How does a binder grip a surface where small nonpolar patches lie among charged side chains? Covering the patches releases water, but any polar group buried along with them needs a new partner. That is the problem at this site on the cobalamin biosynthesis protein CbiX from Myxococcia, and the binder is a nanobody.

Target sequence: MDNTALIVVDHGSRREASNAMLECLTGLVAKLSETRYHYVTYAHMELAPPTIDEAVQLCVEQGATKIVLALFFLGPGRHAREDIPRMAKEASEKYGVEVLVTAPLGTDERIARLLLQRAEEVLGGDGGDFIVC

Starting nanobody: QVQLVESGGGSAQPGGSLRLSCAVSGSISRIIEMGWFRQAPGKQRELVARIQSFGDVTNYADSVKGRFTISRDNGWNTVYLQSNSLKPEDSAVYYCNVYARESDSGRMYLYWGQGTQVTVSS

Backbone model:
């Protein structure tokens, strides 16, 4: 079985609250992944550490032989189609490890159900707080 | 400069316990992960336990599950390894590590301690 690491990736932000959301999501991903991945961490494409380069380096130090960048991006914008694939190729060459990139989240029934749930919450008077964790 | 200082190693009888500590000091602004690794003579360094800041997610080597517990203080200045029900095969040099942002460069680095010996008599 390959030692596959998973890196949850977003755009990154100058706002720490936005970056903290990715951290919380990564904790959930790590718990849900159980034993599927040798190592789970996160990275920001830009604006905040850890960068994709830094996270790939860490994964290699942890013994990963294959790395998946799991994109926390909704749609196939320029970053998902071009920038992150380029960064993945550069990191793969630099560290001598296979780096694969997922599609963005896109349209999925699970996302549609979450939108309906959020709508029900605000209709029931529970809106207003951003869920960071 | 960043320093990691392990303590709490030493000798134990089979079935005994040791509590390892690793104190982190220096120009670090953000800690994302702390861990314990060990290396016995003639073997590769192996993960023992890690704790990640995101969700306090922990991972343990199968050989130590149920016997060892990793923890940290509230400020992430110290990581601990409570090592119970010790066995001769737990004998090794134990190293802590920390994945953190260095304040001066702003870059993420993986820092290692110098190690502390744990010896469990047979």

All structures and binding effects here are computed, not measured, and may be mistaken. Residues are numbered sequentially along each chain, not by an antibody scheme.

Initially, the binder's CDR1 and CDR2 loops cover the target's helix around E23 and strand around Y39, while CDR3 reaches target P49, P50, E54, L58 and E61. Each candidate is compared with the parent sequence, the best design so far, and its changes are kept only if it scores higher.

What happens with G55F in CDR2 and A100V in CDR3? Predicted affinity decreases sharply. Binder G55 has a backbone hydrogen bond to target K31, and binder A100 has no lasting contact. Both become bulkier, but the candidate has no reliable pose to show which change is responsible.

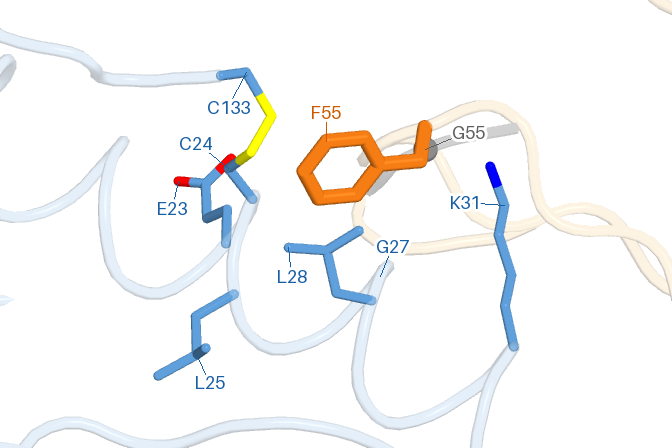
G55F is overlaid on the parent pose near target C24, G27, L28 and K31, with the old side chain gray, the new one orange and target residues blue. The close-ups each come from a single predicted structure, whose polar contacts are dashed; only those that persist from model to model count as bonds in the text.

How do F54L in CDR2 and Y99V in CDR3 fare? They score far below the parent sequence. Binder F54 lies against target E23, T26, G27 and Y42, whereas leucine meets E23 and C24. Valine gives up the tyrosine's contact with target L58 and its hydrogen bond to the E54 backbone, merely grazing Y39. The binder shifts, plausibly because smaller side chains cannot fill the space the rings leave.

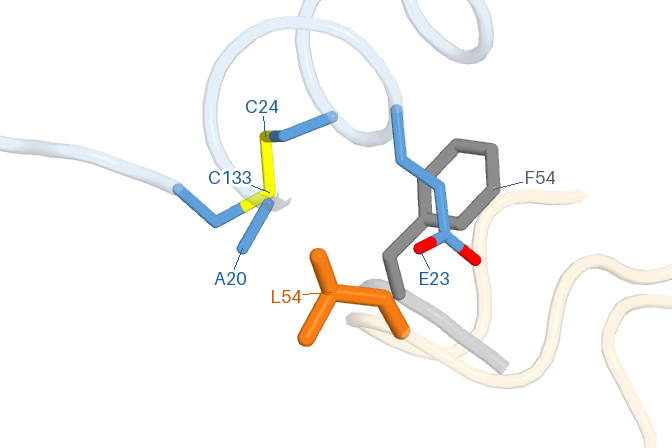
F54L appears near target A20, E23 and C24, with the parent overlaid on the new pose.

What follows from Y109Q and L110K in CDR3? Predicted affinity decreases. Position 109 has no steady contact either way. Binder L110 rests on target L58 and E61, and lysine replaces that packing with a salt bridge to E61. An exposed ion pair may be poor compensation for nonpolar contact.

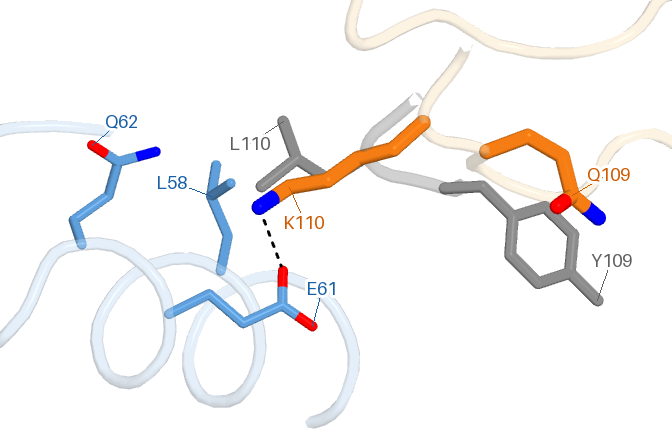
L110K and Y109Q are shown with target L58, E61 and Q62.

Where does a candidate with R30Q in CDR1 and V57D in CDR2 stand? It scores far below the parent sequence and cannot be placed with confidence. Glutamine lacks the charge for the arginine's salt bridge to target E23, while aspartate puts a carboxylate where valine touches target A30 and K31. Either could be costly.

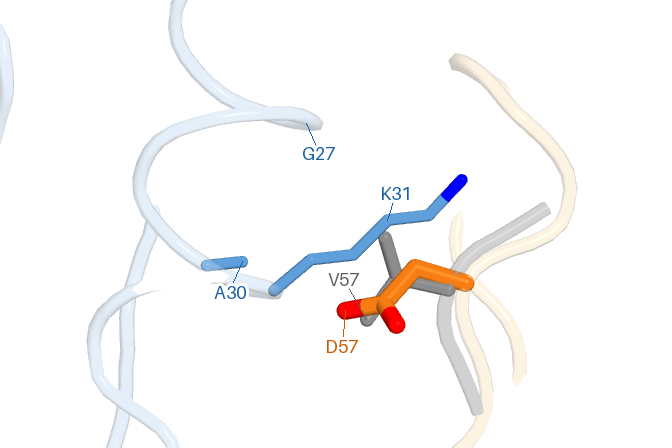
V57D is overlaid on the parent pose beside target G27, A30 and K31.

What if CDR3 takes Y99H and R107P? The pair is computed to be strongly unfavorable. Both original residues engage target E54, tyrosine through a hydrogen bond to its backbone and arginine through a salt bridge. Histidine is shorter, and proline removes the charge and constrains the loop, which may be why no dependable pose emerges.

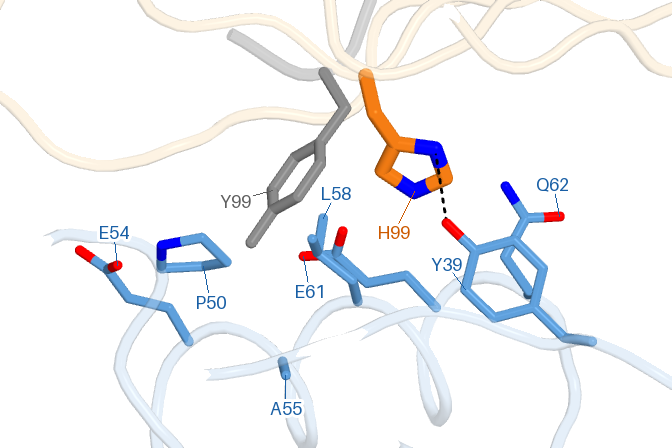
Y99H is shown among target Y39, E54, L58 and Q62.

What do S53V and G55F do in CDR2? Predicted affinity increases, and this candidate becomes the parent sequence. Position 53 has no steady contact before or after. In a shifted pose, binder F55 exchanges glycine's hydrogen bond for packing against target C24, G27, L28 and K31. Since target G27 has no side chain, a ring can lie close to the helix there. The earlier result with G55F suggests that its value depends on the accompanying change.

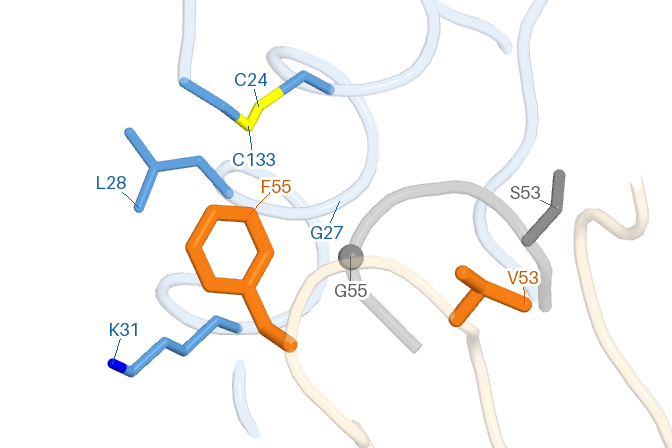
G55F and S53V are shown with target C24, G27, L28 and K31.

How does this parent respond to E33Q in CDR1 and M108F in CDR3? Its predicted affinity decreases greatly. Glutamine preserves the contacts with target Y39, and phenylalanine touches target P49 as well as P50, so the local contacts do not explain the drop. Elsewhere, binder R101 trades target E23 for E16 and loses a hydrogen bond to the P49 backbone.

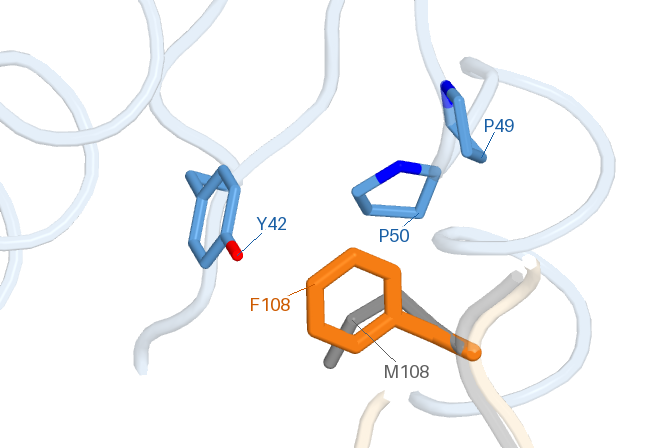
M108F is shown beside target Y42, P49 and P50.

What about E33D with the reversal F55G? This candidate scores far below the parent sequence, and its pose is uncertain. Glycine removes the ring that covers the target helix around G27, and aspartate may be too short to keep glutamate's hydrogen bond to target Y39.

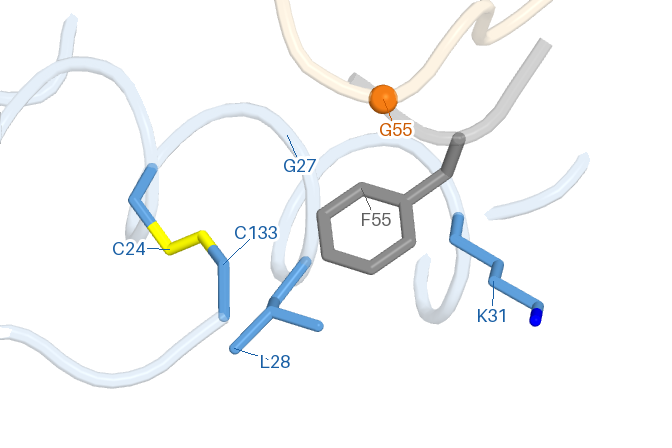
F55G is shown with target C24, G27, L28 and K31.

How does E33Q fare alongside F54N in CDR2? The combination is computed to be favorable, and both changes carry forward. Binder Q33 keeps target Y39 and adds a hydrogen bond to Q62; unlike a carboxylate, an amide can donate as well as accept. Binder N54 hydrogen-bonds to target E23, where phenylalanine only packs. The pose shifts, bringing binder Q52 to the target V40 backbone and framework F37 to target Q62. Better polar pairing is a plausible cause.

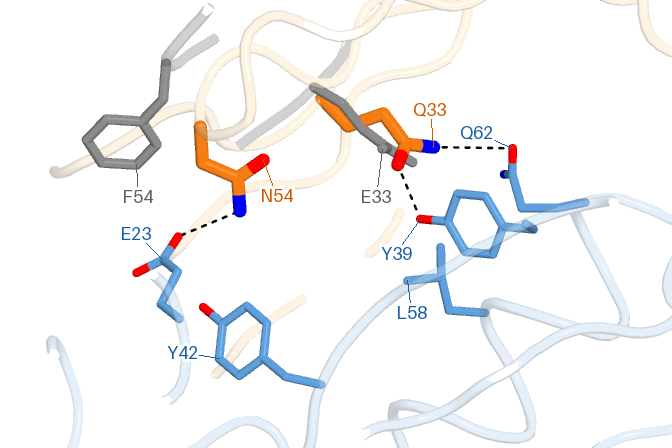
F54N and E33Q appear near target E23, Y39 and Q62, with the parent overlaid on the new pose.

What is the effect of Y99F and L110G in CDR3? Predicted affinity decreases steeply. Phenylalanine still meets target L58, but glycine loses the leucine's hold on target L58 and E61. That loss is a likely cause, although the missing tyrosine hydroxyl may also matter.

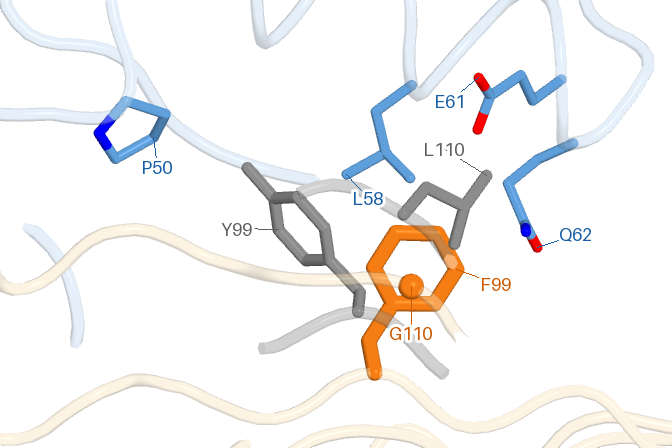
Y99F and L110G are shown with target P50, L58, E61 and Q62.

Suppose CDR2 takes R50P and CDR3 takes L110D: what results? The changes are computed to be highly unfavorable, with no trustworthy pose. Binder R50 lies against target Y39 and hydrogen-bonds to Q62 and the H38 backbone, bonds that proline cannot donate. Aspartate at 110 would also bring a negative charge near target E61.

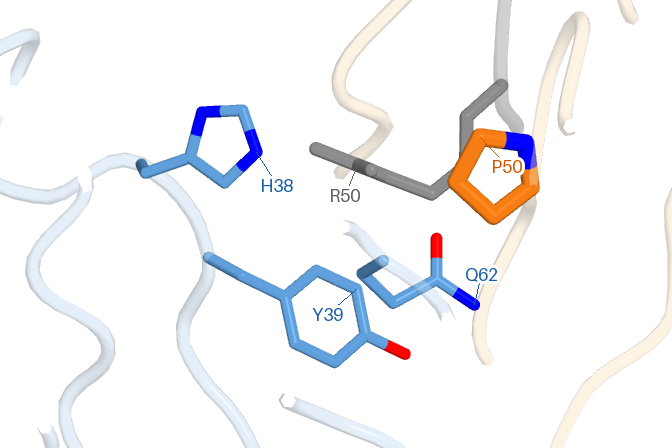
R50P is shown beside target H38, Y39 and Q62.

How do N54S in CDR2 and R101K in CDR3 compare with the parent sequence? They score far below it. Serine bonds to target Y42 in place of E23. Lysine stays on target P49 but lacks arginine's salt bridge to E16, and binder R107 loses its bridge to target E54. New hydrogen bonds apparently do not repay these losses.

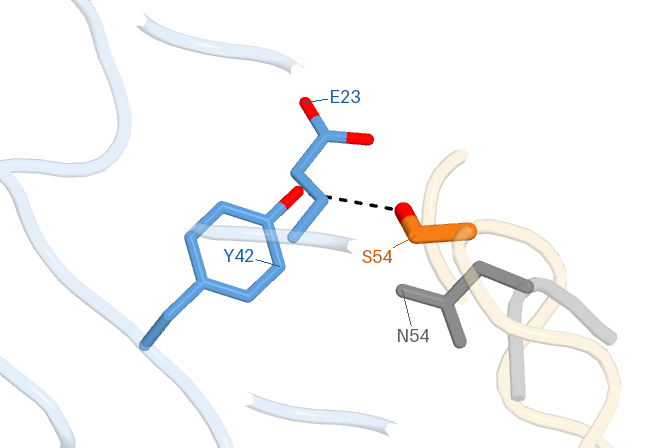
N54S is shown with target E23 and Y42.

What comes of F55N in CDR2 with G106T in CDR3? There is a large decrease in predicted affinity, and no pose is well supported. Binder F55 now covers target E23, T26, G27 and Y42, a surface probably too broad for asparagine. Binder G106 only brushes target P49, though threonine could restrict the loop's shape.

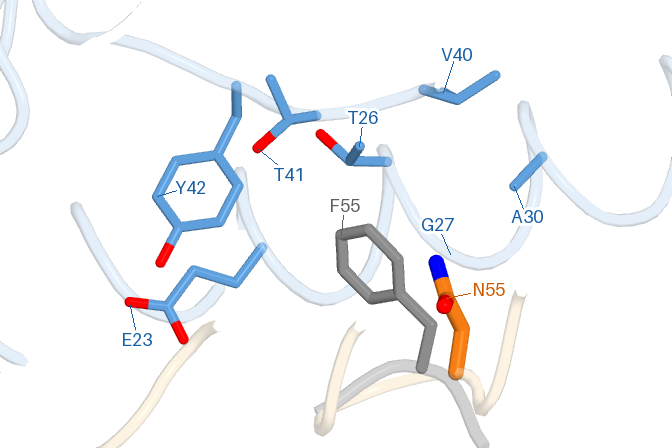
F55N is shown among target E23, T26, G27 and Y42.

What happens when A100V and M108F are combined in CDR3? The candidate scores above the parent sequence and replaces it. Position 100 still has no steady contact, and phenylalanine covers target P49 and P50 just as methionine does. Aromatic rings often sit well on prolines, and valine might steady the loop, but the contacts do not settle the cause. Each change appears earlier in a much poorer candidate, so context seems important.

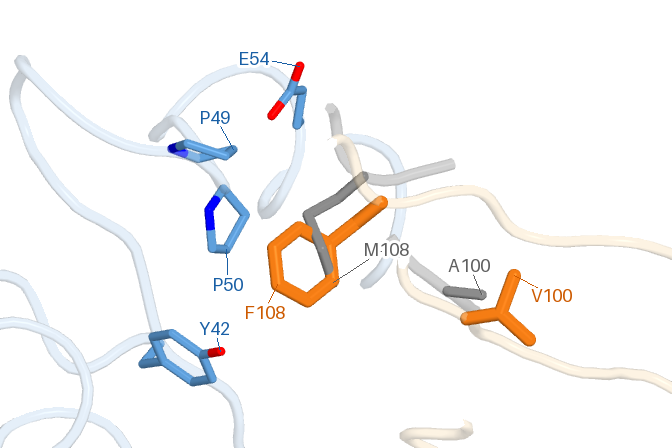
M108F and A100V are shown with target Y42, P49, P50 and E54.

How do R50E and Q52S in CDR2 affect the design? They are computed to be very unfavorable, leaving the pose unresolved. Binder R50 and Q52 both touch target Y39 and bond to the target backbone at H38 and V40, respectively. Glutamate cannot replace arginine as a donor, and serine probably lacks glutamine's reach.

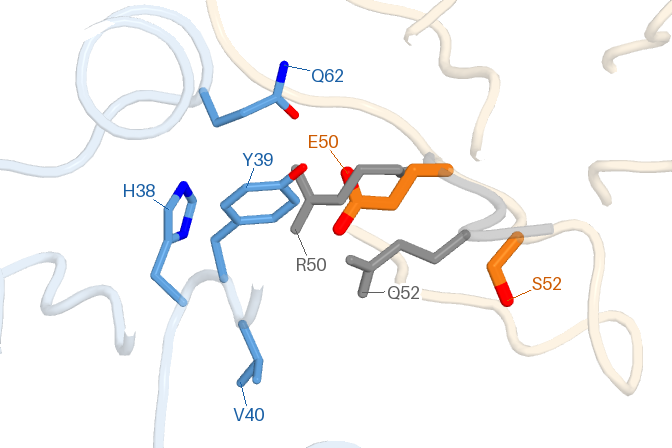
R50E and Q52S are overlaid on the parent pose near target H38, Y39, V40 and Q62.

Where does Y99F with L110A place the candidate? It scores far below the parent sequence. Binder F99 retains target L58 and adds Q62, but alanine loses the leucine's contact with L58 and hardly reaches target E61. A methyl group seems too small here, though the changes cannot be separated.

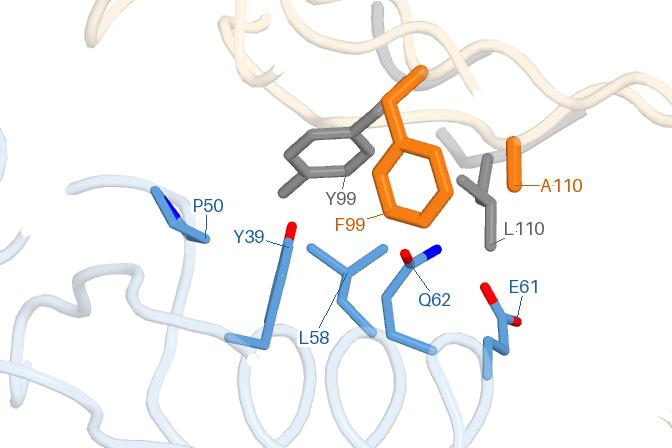
Y99F and L110A are shown with target Y39, L58, E61 and Q62.

What if CDR2 receives R50I and Q52I? Predicted affinity decreases. Binder I50 still rests on target Y39, while I52 only skims target A30 and V40. The original side chains' hydrogen bonds vanish, the pose shifts, and binder Q33 leaves target Y39. Nonpolar contact alone appears insufficient along this strand.

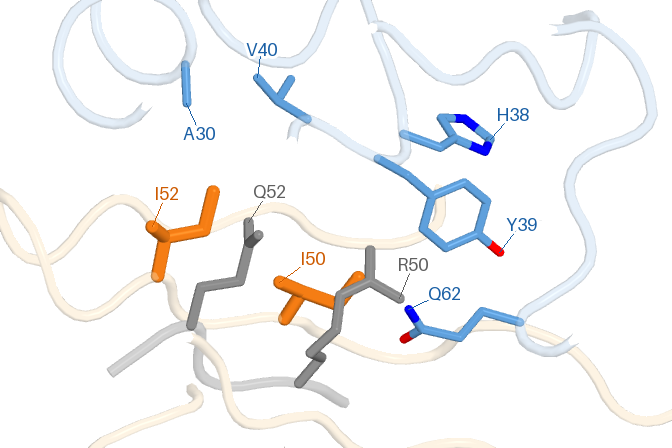
R50I and Q52I are shown near target A30, H38, Y39, V40 and Q62.

What does Y99F do together with L110Y? The pair is computed to be strongly unfavorable. Both positions keep their packing on target L58, and binder Y110 retains target E61 while adding a hydrogen bond to Q62. These contacts do not explain the result. Every candidate containing Y99F fares poorly, which casts suspicion on losing the hydroxyl, but each also alters binder L110.

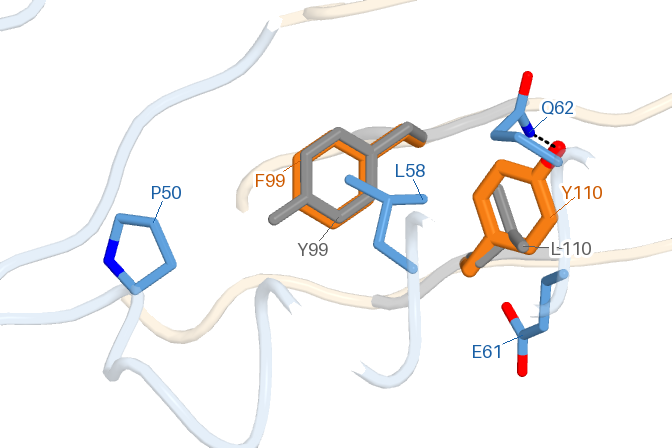
L110Y and Y99F are shown with target P50, L58, E61 and Q62.

The best design overall carries E33Q, S53V, F54N, G55F, A100V and M108F. It scores far above the starting nanobody, and its interface is predicted with confidence.

Final sequence: QVQLVESGGGSAQPGGSLRLSCAVSGSISRIIQMGWFRQAPGKQRELVARIQVNFDVTNYADSVKGRFTISRDNGWNTVYLQSNSLKPEDSAVYYCNVYVRESDSGRFYLYWGQGTQVTVSS

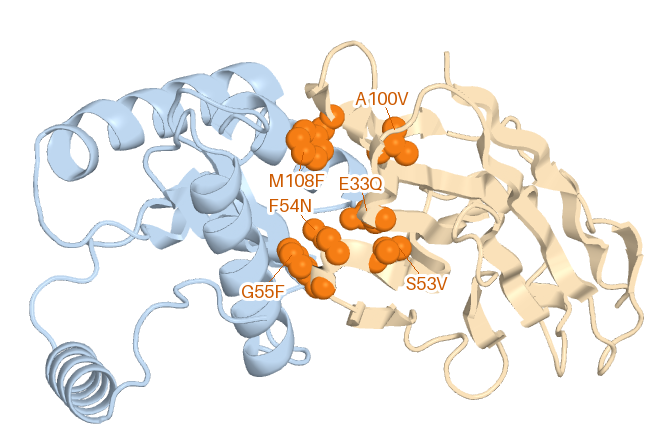
The whole final complex shows the target in pale blue and the binder in pale orange, with side chains that differ from the start as orange spheres.

For this target, the predictions favor a polar center flanked by nonpolar packing. Binder Q33, R50 and Q52 supply long hydrogen-bonding side chains for target Y39, Q62 and the nearby backbone, supported by binder N97 and F37 at Q62. On one flank, they favor an aromatic ring at binder 55 over target G27, valine at 57 against target K31, and binder R30 and N54 paired with target E23. On the other, they favor binder F108 on the target's prolines, binder Y99 and L110 on target L58, and arginine at 101 for target E16.

Because the changes come in pairs, individual preferences remain inferences. With that caution, the predictions argue against shortening the central hydrogen-bonding side chains, introducing proline at contact positions, replacing binder Y99 or L110, and putting small or charged residues where the binder relies on nonpolar packing.